The target is a DUF6508 domain-containing protein from Bacillota.

Target sequence: MNYSETVQRFIKNVYTFAEQHQELELTRYREILKENGIEGELNDIENLDISNLNVQCVLALIMGVVRAERFCEGAILGSFKSGAILKWLERLKNLDV

Starting nanobody, numbered sequentially along the chain: QVQLQESGGGLVQPGGSLRLSCAASGRDVSRGIMSWFRQAPGKEREFVATAGDILDFLFYADSVQGRFTVSRDNAKNTVYLQMNSLKPEDTAVYYCAIRFLLPGGGSEMYWGQGTQVTVSS

Predicted complex (target, then binder):
């Protein structure tokens, strides 16, 4: 169960961040993604061009993967292996989050 | 130009500990995500851990979870790997890497020279 500790820590940190930044309204991540034209399954978004997405939208992508873990075990690990999570975190660093 | 300098490798007995360091220098290194990899003789390079300062993203390979701890000092652009309960299977050259998002949406990865860790009686 080595993945579960790392995955649970990441989940906790994402929710803690969302609580600390309620102005970003990350509980509305589905609506945020939809408003930015992002729809489809997790595998469909792994190669998404994120270069023009703002902080709120990139965090909504991350929230989407975190919430998907409840229904599809391994969603977070899969997004790490594909490079999607790392790409999204890199975008956040470039936006000085 | 990005440069990575690893240090802290050496010879240690099974059950022992070592702390590796990797200092990044060069343009825009504060914007990169740093990770550790390792390569044992005759094997492919494998992921060990990622040190993320965004969302405190800490990801570990299964083989090191619970024994290794990664951390980052952002002021120094330095990542550390604390390796506890070392096993002979941990013997490898340990590489530091930094990954950047490039203009145009791609990413690029830079590697250090590596530091040897040997776990043997």
């Amino acid at each position: 169960m080595n993945y579960s500790e790392t995955v649970q820590r990441f989940i906790k940190n994402v929710y803690t961040f969302a609580e600390q930044h309620q102005e970003l309204e990350l509980t509305r991540y589905r609506e945020i993604l939809k408003e930015n034209g992002i729809e489809g399954e997790l595998n469909d978004i792994e190669n998404l061009d994120i270069s023009n997405l703002n902080v709120q939208c990139v965090l909504a992508l991350i929230m989407g993967v975190v919430r998907a873990e409840r229904f599809c075990e391994g969603a977070i690990l899969g997004s790490f292996k594909s490079g999607a999570i790392l790409k999204w975190l890199e975008r956040l660093k470039n936006l000085d989050v | 130009q990005v440069q990575l300098q690893e240090s802290g490798g050496g010879l240690v007995q099974p059950g022992g500990s070592l702390r590796l360091s990797c200092a990044a220098s060069g343009r825009d290194v504060s914007r990169g995500i740093m990770s550790w990899f390792r390569q044992a003789p005759g094997k492919e390079r494998e992921f060990v851990a990622t040190a993320g300062d965004i969302l405190d993203f800490l990801f570990y390979a299964d083989s090191v979870q619970g024994r290794f701890t990664v951390s980052r000092d952002n002021a120094k652009n330095t990542v550390y790997l604390q390796m506890n309960s070392l096993k002979p299977e941990d013997t490898a050259v340990y590489y530091c890497a930094i990954r950047f998002l490039l203009p145009g949406g791609g990413s690029e990865m830079y590697w250090g020279q590596g530091t040897q860790v040997t776990v043997s009686s």

All structures and binding effects described here are predicted by computation, and none is measured.

## Candidate 1: Ile54→Val

This substitution shortens a CDR2 side chain by one carbon. The starting nanobody cannot be placed reliably on the target, so Ile54 has no assignable partners. With Ile54→Val, predicted binding is diminished. The placement stays uncertain, leaving no contacts to explain the drop, and the parent sequence is kept.

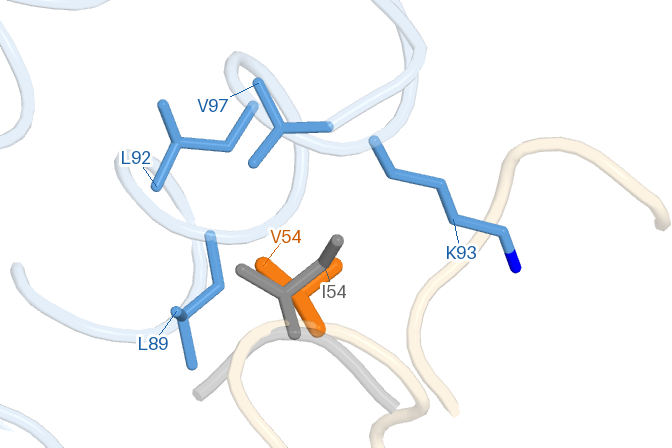
Ile54→Val near target Leu89, Leu92, Lys93 and Val97, with the old side chain gray, the new one orange and target residues blue. Here and below, any dashes link polar atoms that lie close in one sampled model; the text goes by what most predictions agree on, which may be fewer bonds.

## Candidate 2: Gly52→Val

Gly52, also in CDR2, likewise has no assignable partners. Benchmarked against the parent sequence, the Gly52→Val variant ranks far higher for predicted binding. The nanobody now has a defined position, with Val52 against the target's helical Leu89. Valine probably both adds a hydrophobic contact and restrains a loop that glycine leaves flexible. This becomes the parent sequence.

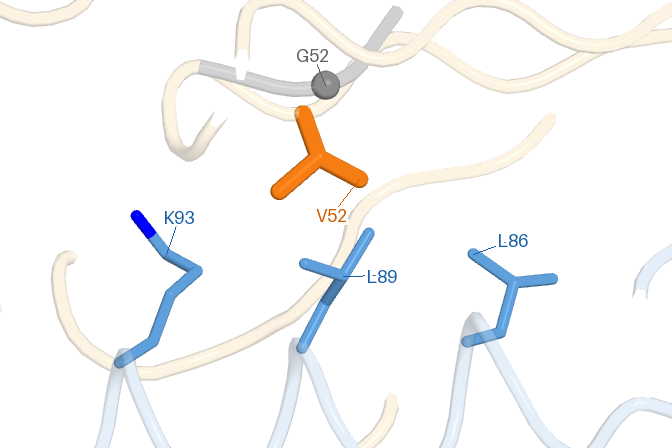
Gly52→Val with target Leu86, Leu89 and Lys93.

## Candidate 3: Arg31→Lys, Ile33→Val, Ile54→Val

In CDR1, Arg31 hydrogen-bonds to the backbone of target Asn94, and Ile33 rests on target Leu86, Glu90 and Lys93. Ile54 meets target Leu89, Leu92 and Lys93. All told, the variant is predicted to bind more strongly.

Lys31 only grazes target Glu90, Lys93 and Asn94, Val33 keeps Glu90, and Val54 keeps the isoleucine's partners. The binder's Thr50 loses target Leu86. These thinner contacts do not explain the gain, and no single substitution can be credited, but Ile54→Val, unfavorable earlier, is acceptable in this company. All three are carried forward.

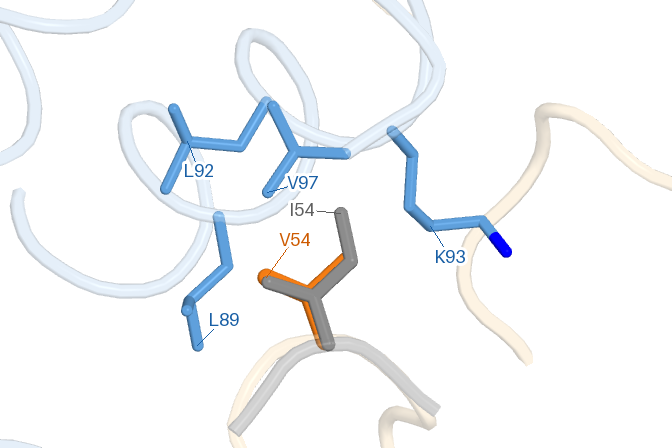
Ile54→Val with target Leu89, Leu92, Lys93 and Val97.

## Candidate 4: Ser30→Asp

Ser30 in CDR1 hydrogen-bonds through its backbone to target Lys93. In the Ser30→Asp mutant, predicted binding is essentially preserved. The bond survives, as expected of one that needs no particular side chain. Elsewhere, binder Val33 reaches target Leu86 and binder Asp56 forms a salt bridge with target Arg9, while binder Leu55 loses target Phe10. The parent sequence stays.

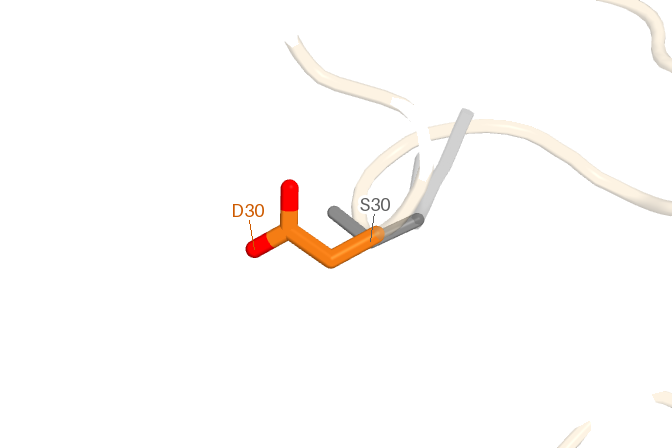
Ser30→Asp, with no target residue close enough to draw.

## Candidate 5: Ser30→Arg, Asp53→Thr, Arg99→Pro

Ser30 makes its backbone bond to target Lys93. Asp53 in CDR2 forms a salt bridge with that lysine, and Arg99 in CDR3 forms one with target Glu90. Against the parent sequence, this variant ranks far lower for predicted binding and has no reliable placement. Removing both charge pairs is a plausible cause, though proline may also distort CDR3, and the effects cannot be separated.

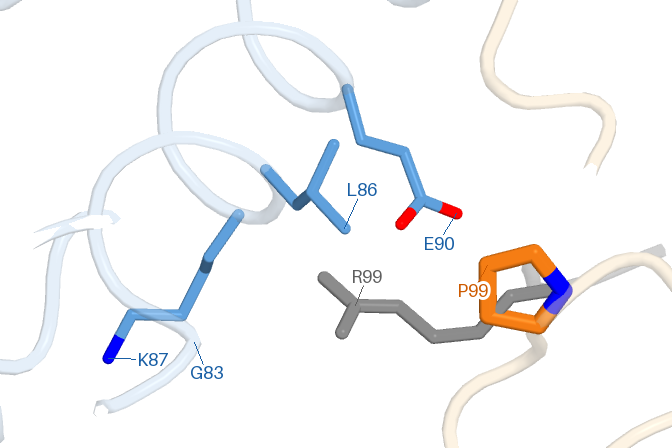
Arg99→Pro, laid onto the parent's pose, with target Gly83, Leu86, Lys87 and Glu90.

## Candidate 6: Leu58→Thr

Leu58 in CDR2 lies against target Arg9. Overall, the Leu58→Thr variant is predicted to bind far more weakly. Thr58 hydrogen-bonds to Arg9, and binder Asp56 gains a salt bridge to it. Arginine has a long aliphatic stem, and covering it with leucine may be worth more than polar bonds that must compete with water.

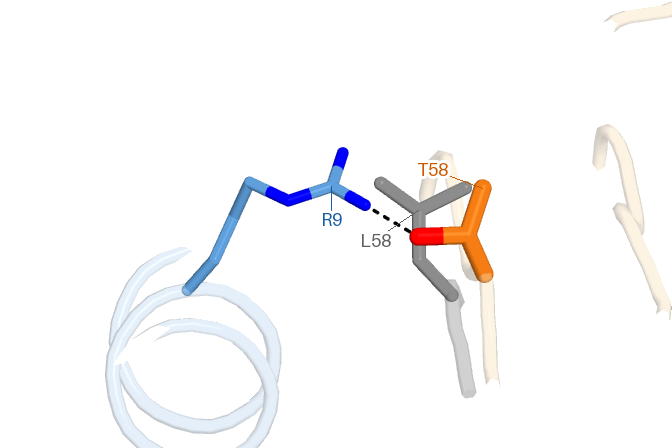
Leu58→Thr with target Arg9.

## Candidate 7: Ser107→Ala

Ser107 in CDR3 has no lasting contact with the target. With Ser107→Ala, predicted binding is enhanced. Ala107 makes no steady contact either, but binder Arg99 now nestles against target Glu90 as well as pairing with its charge. The benefit may be indirect, through the shape of CDR3. This candidate becomes the parent sequence.

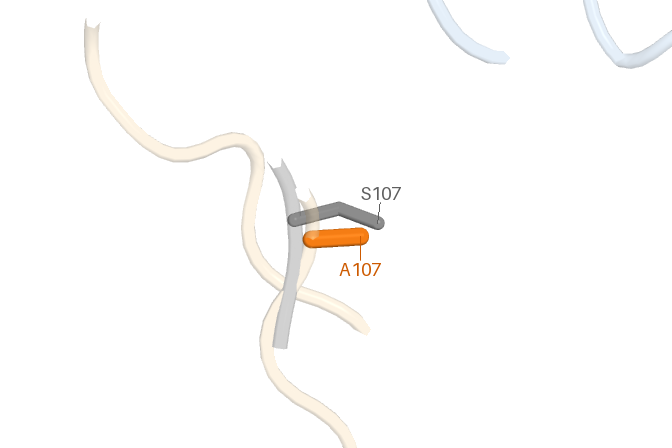
Ser107→Ala, with no target residue near enough to show.

## Candidate 8: Leu58→Pro

The leucine that lies along target Arg9 is exchanged for proline. Benchmarked against the parent sequence, the Leu58→Pro variant ranks far lower for predicted binding, and its position on the target becomes uncertain. Like threonine, proline lacks leucine's reach. It also removes a backbone NH and could bend CDR2 out of shape.

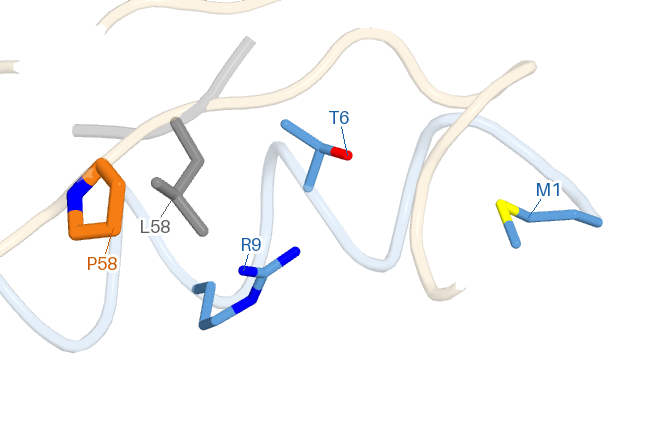
Leu58→Pro with target Met1, Thr6 and Arg9.

## Candidate 9: Val52→Leu, Leu58→Thr, Leu101→Thr

Val52 touches target Leu89, Leu58 touches target Arg9, and Leu101 in CDR3 lies across target Lys87, Glu90 and Arg91. Taken together, these substitutions are predicted to weaken binding greatly, and no dependable placement emerges. Leu58→Thr is already costly alone and could account for this, so we learn little about the other two.

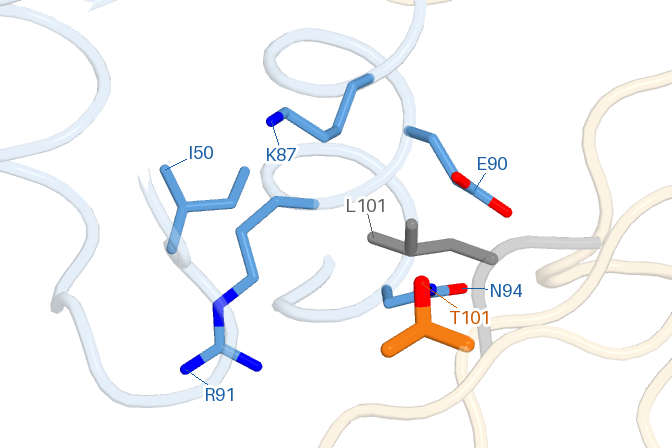
Leu101→Thr with target Ile50, Lys87, Glu90, Arg91 and Asn94.

## Candidate 10: Phe57→Ala, Phe59→Leu, Leu101→His

In CDR2, Phe57 sits among target Phe10, Phe80, Ile85, Leu86 and Leu89, while Phe59 meets target Tyr3, Leu77 and Phe80. Leu101 covers target Lys87, Glu90 and Arg91. In this mutant, predicted binding is sharply diminished.

Ala57 retains only target Phe10, and Leu59 only Phe80. His101 trades target Lys87 for Ile50 and Ser51. Binder Leu55 also loses target Phe10, while Asp56 gains a backbone bond to target Asn13. Stripping the aromatic rings from a hydrophobic surface is the likeliest cause, though histidine's share is unknown.

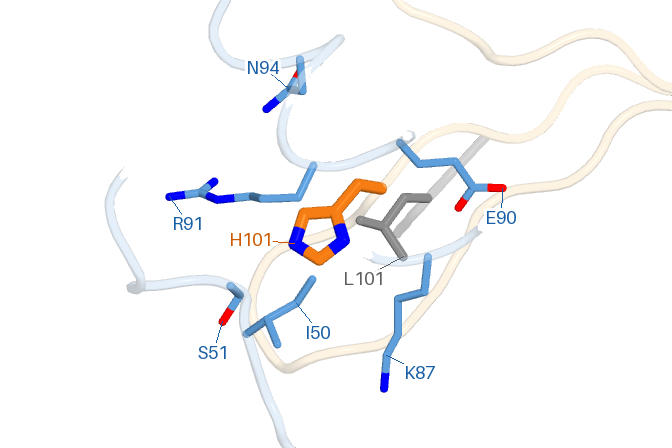
Leu101→His with target Ile50, Ser51, Lys87, Glu90, Arg91 and Asn94.

## Candidate 11: Leu55→Ile

Leu55 in CDR2 tucks against target Phe10, Val14, Phe17 and Ile62, and its backbone hydrogen-bonds to target Asn13. Compared with the parent sequence, the Leu55→Ile variant ranks far lower for predicted binding and can no longer be placed with confidence. The two residues are isomers, so shape is the likely issue: isoleucine branches next to the backbone, where it may crowd the loop or miss the pocket.

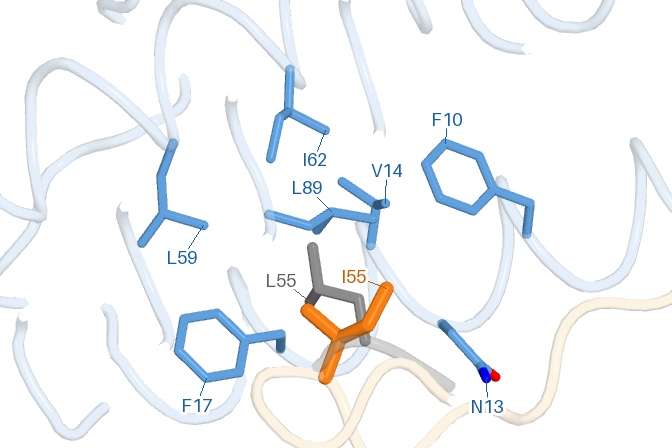
Leu55→Ile with target Phe10, Asn13, Val14, Phe17, Leu59, Ile62 and Leu89.

## Candidate 12: Phe57→Ile

Phe57 bridges target Phe10, Phe80, Ile85, Leu86 and Leu89. All told, the Phe57→Ile variant is predicted to bind far more weakly. Ile57 misses target Ile85 and Leu86, and the binder's neighboring Leu55 loses target Phe10, Val14 and Ile62. New contacts from binder Thr50, Asp56 and Leu101 do not compensate. The broad ring seems both to fill its own site and to keep Leu55 seated.

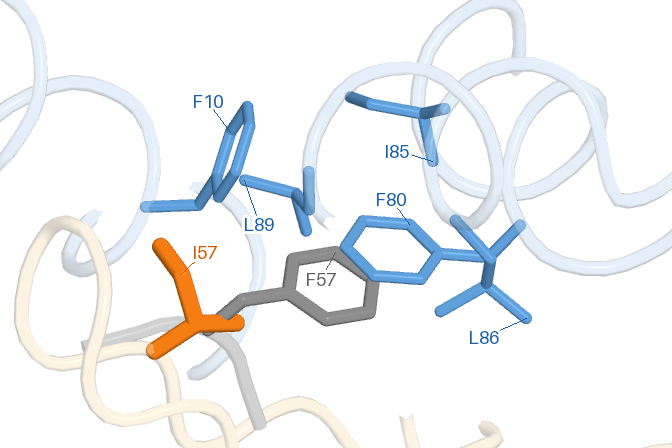
Phe57→Ile with target Phe10, Phe80, Ile85, Leu86 and Leu89.

## Candidate 13: Val33→Ile, Asp53→Glu, Leu55→Phe

Val33 touches target Glu90, Asp53 pairs with target Lys93, and Leu55 occupies the pocket of target Phe10, Val14, Phe17 and Ile62. With these substitutions, predicted binding is diminished.

Ile33 keeps target Glu90, and Glu53 keeps the salt bridge. Phe55 retains the backbone bond to target Asn13 but exchanges Ile62 for Leu59. Farther along, binder Asp56 loses its backbone bond to target Arg9, Leu58 leaves that arginine, and Gln65 loses target Thr6, although binder Gly32 and Leu101 gain backbone bonds. The extra bulk may shift CDR2, but no one substitution can be blamed.

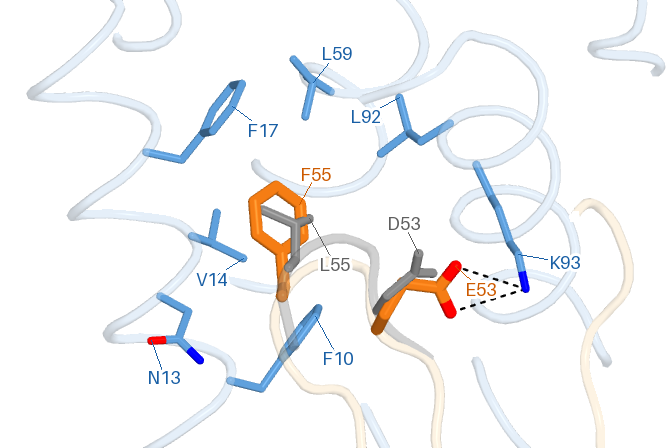
Leu55→Phe and Asp53→Glu with target Phe10, Asn13, Val14, Phe17, Leu59, Leu92 and Lys93.

## Candidate 14: Phe57→Thr, Arg99→Leu, Leu101→Phe

Phe57 fills the hydrophobic site around target Phe10 and Phe80, Arg99 pairs with target Glu90, and Leu101 spans target Lys87, Glu90 and Arg91. Set beside the parent sequence, this variant ranks far lower for predicted binding, with no trustworthy placement. Since even isoleucine serves poorly at binder position 57, small, polar threonine could suffice to explain this. The lost salt bridge may add to the cost.

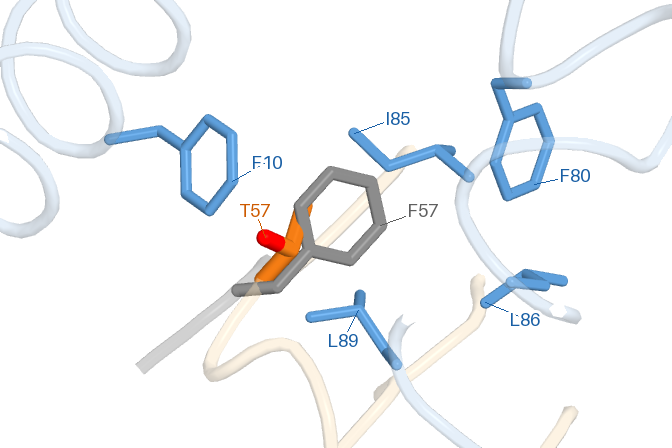
Phe57→Thr, laid onto the parent's pose, with target Phe10, Phe80, Ile85, Leu86 and Leu89.

## Candidate 15: Phe59→Asn

Phe59 rests against target Tyr3, Leu77 and Phe80. On balance, the Phe59→Asn variant is predicted to bind more weakly. Asn59 merely brushes target Phe80. Binder Phe47 loses that same residue, and Leu101 loses target Lys87 and Arg91, while binder Val54, Leu55 and Asp62 find new partners. A small amide probably cannot cover this largely aromatic patch as a ring does.

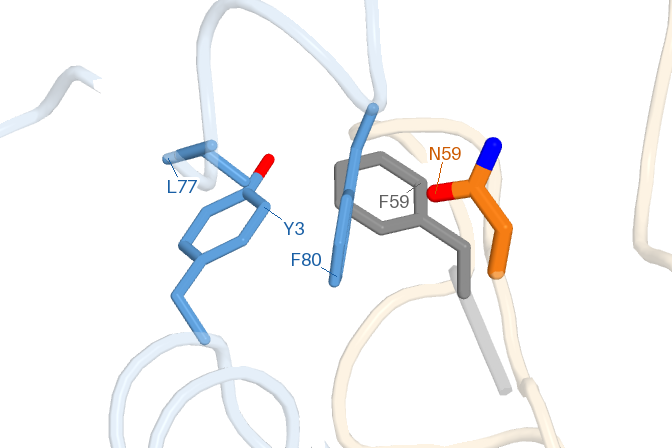
Phe59→Asn with target Tyr3, Leu77 and Phe80.

## Candidate 16: Val54→Ala

Val54 contacts target Leu89, Leu92 and Lys93. In the Val54→Ala mutant, predicted binding is greatly diminished. Ala54 reaches only Leu89, and binder Leu55 shifts from target Val14 toward Leu59 and Leu89. A lone methyl group appears too small to fill this spot and hold the adjacent leucine in place.

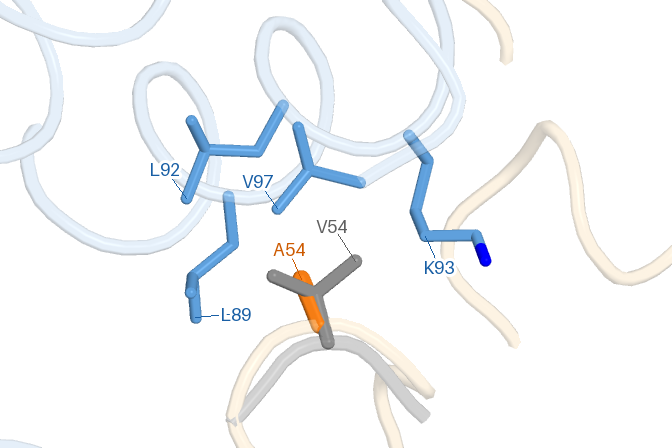
Val54→Ala with target Leu89, Leu92, Lys93 and Val97.

## Candidate 17: Phe59→Leu

Here leucine replaces the ring that meets target Tyr3, Leu77 and Phe80. Benchmarked against the parent sequence, the Phe59→Leu variant ranks far lower for predicted binding. Leu59 keeps target Tyr3 and Phe80 but misses Leu77, and binder Gln65 settles against target Met1. Hydrophobicity alone is apparently not enough. The contacts do not explain why leucine costs more than asparagine.

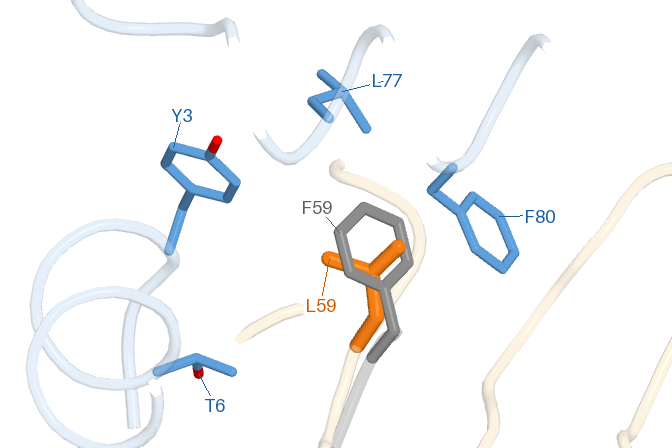
Phe59→Leu with target Tyr3, Thr6, Leu77 and Phe80.

## Candidate 18: Asp56→Asn, Phe57→Gly, Phe59→Ile

Asp56 holds target Arg9 through a salt bridge and a backbone hydrogen bond, while Phe57 and Phe59 cover the hydrophobic surface around target Phe80. All told, the variant is predicted to bind far more weakly, and its placement is unresolved. Losing both rings probably dominates, given the single substitutions at those positions, so the value of the aspartate's charge remains unclear.

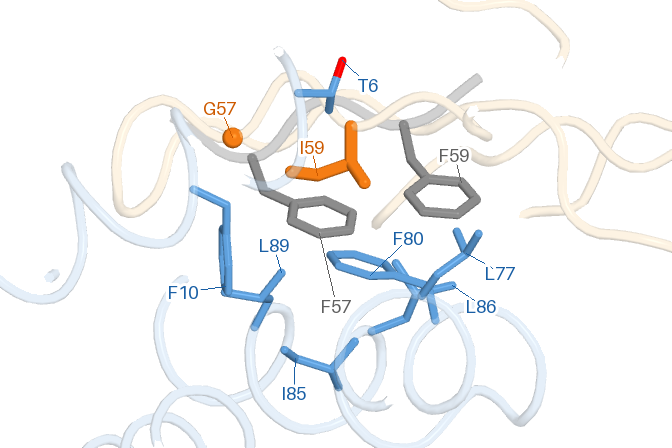
Phe59→Ile and Phe57→Gly with target Thr6, Phe10, Leu77, Phe80, Ile85, Leu86 and Leu89.

## Candidate 19: Phe59→Trp

Phe59, against target Tyr3, Leu77 and Phe80, gives way to a larger ring system. With Phe59→Trp, predicted binding is about preserved. Trp59 keeps those partners and adds target Thr6, Val7 and Ile76. There are other small gains, but binder Gln65 loses its hydrogen bonds to target Met1 and Thr6, and Leu101 loses target Lys87. An aromatic residue seems to be what matters, with gains and losses roughly cancelling. The parent sequence stays.

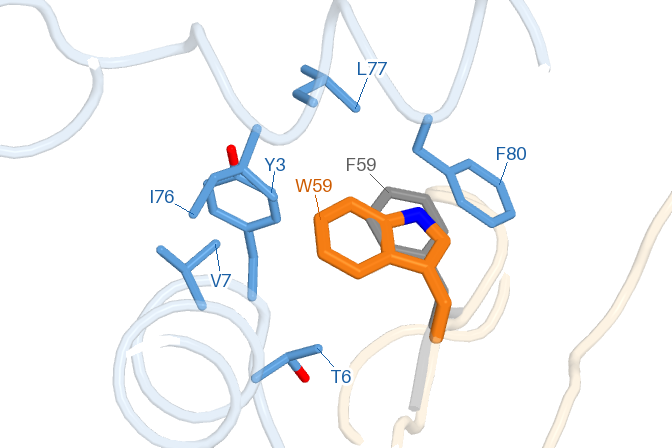
Phe59→Trp with target Tyr3, Thr6, Val7, Ile76, Leu77 and Phe80.

## What the target wants from a binder

The best design is candidate 7, which carries Arg31→Lys, Ile33→Val, Gly52→Val, Ile54→Val and Ser107→Ala. It ranks far above the start for predicted binding and has a confidently modelled interface.

Final sequence: QVQLQESGGGLVQPGGSLRLSCAASGRDVSKGVMSWFRQAPGKEREFVATAVDVLDFLFYADSVQGRFTVSRDNAKNTVYLQMNSLKPEDTAVYYCAIRFLLPGGGAEMYWGQGTQVTVSS

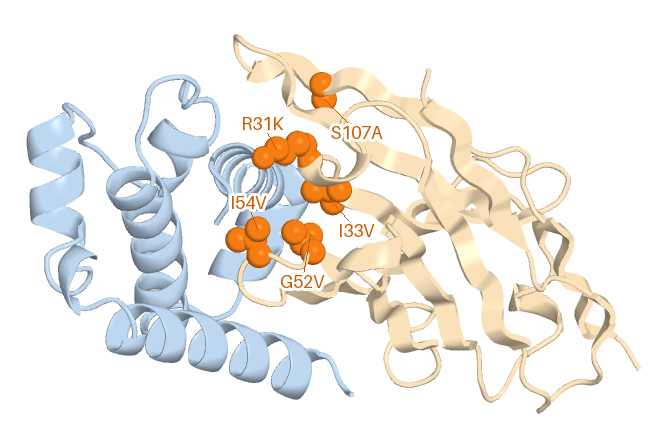
The final complex, with the target pale blue, the binder pale orange and side chains that differ from the start as orange spheres.

The predictions favor a closely fitted hydrophobic CDR2 laid across the target's helices. Binder Val52, the largest isolated gain, meets target Leu89, and position 54 needs more than alanine beside target Leu89 and Leu92. Leucine is favored at 55 for the pocket of target Phe10, Val14, Phe17 and Ile62, and at 58 along target Arg9. Position 57 favors phenylalanine between target Phe10 and Leu86, and 59 accepts phenylalanine or tryptophan against target Tyr3, Leu77 and Phe80.

Around this core, binder Lys31, Asp53, Asp56 and Arg99 pair with target Asp96, Lys93, Arg9 and Glu90, respectively. Binder Leu101 covers target Lys87 and Arg91, while framework Phe47 and Gln65 reach target Phe80 and the N-terminus. None of these is changed in isolation, so their individual worth is less certain. Binder position 30 tolerates aspartate, and alanine is favored at 107 without steady contact.

The predictions argue against replacing either CDR2 phenylalanine with a non-aromatic residue, branching position 55 next to the backbone, shrinking 54 to alanine, or putting threonine or proline at 58. On this target, an added hydrogen bond is not expected to make up for lost hydrophobic fit.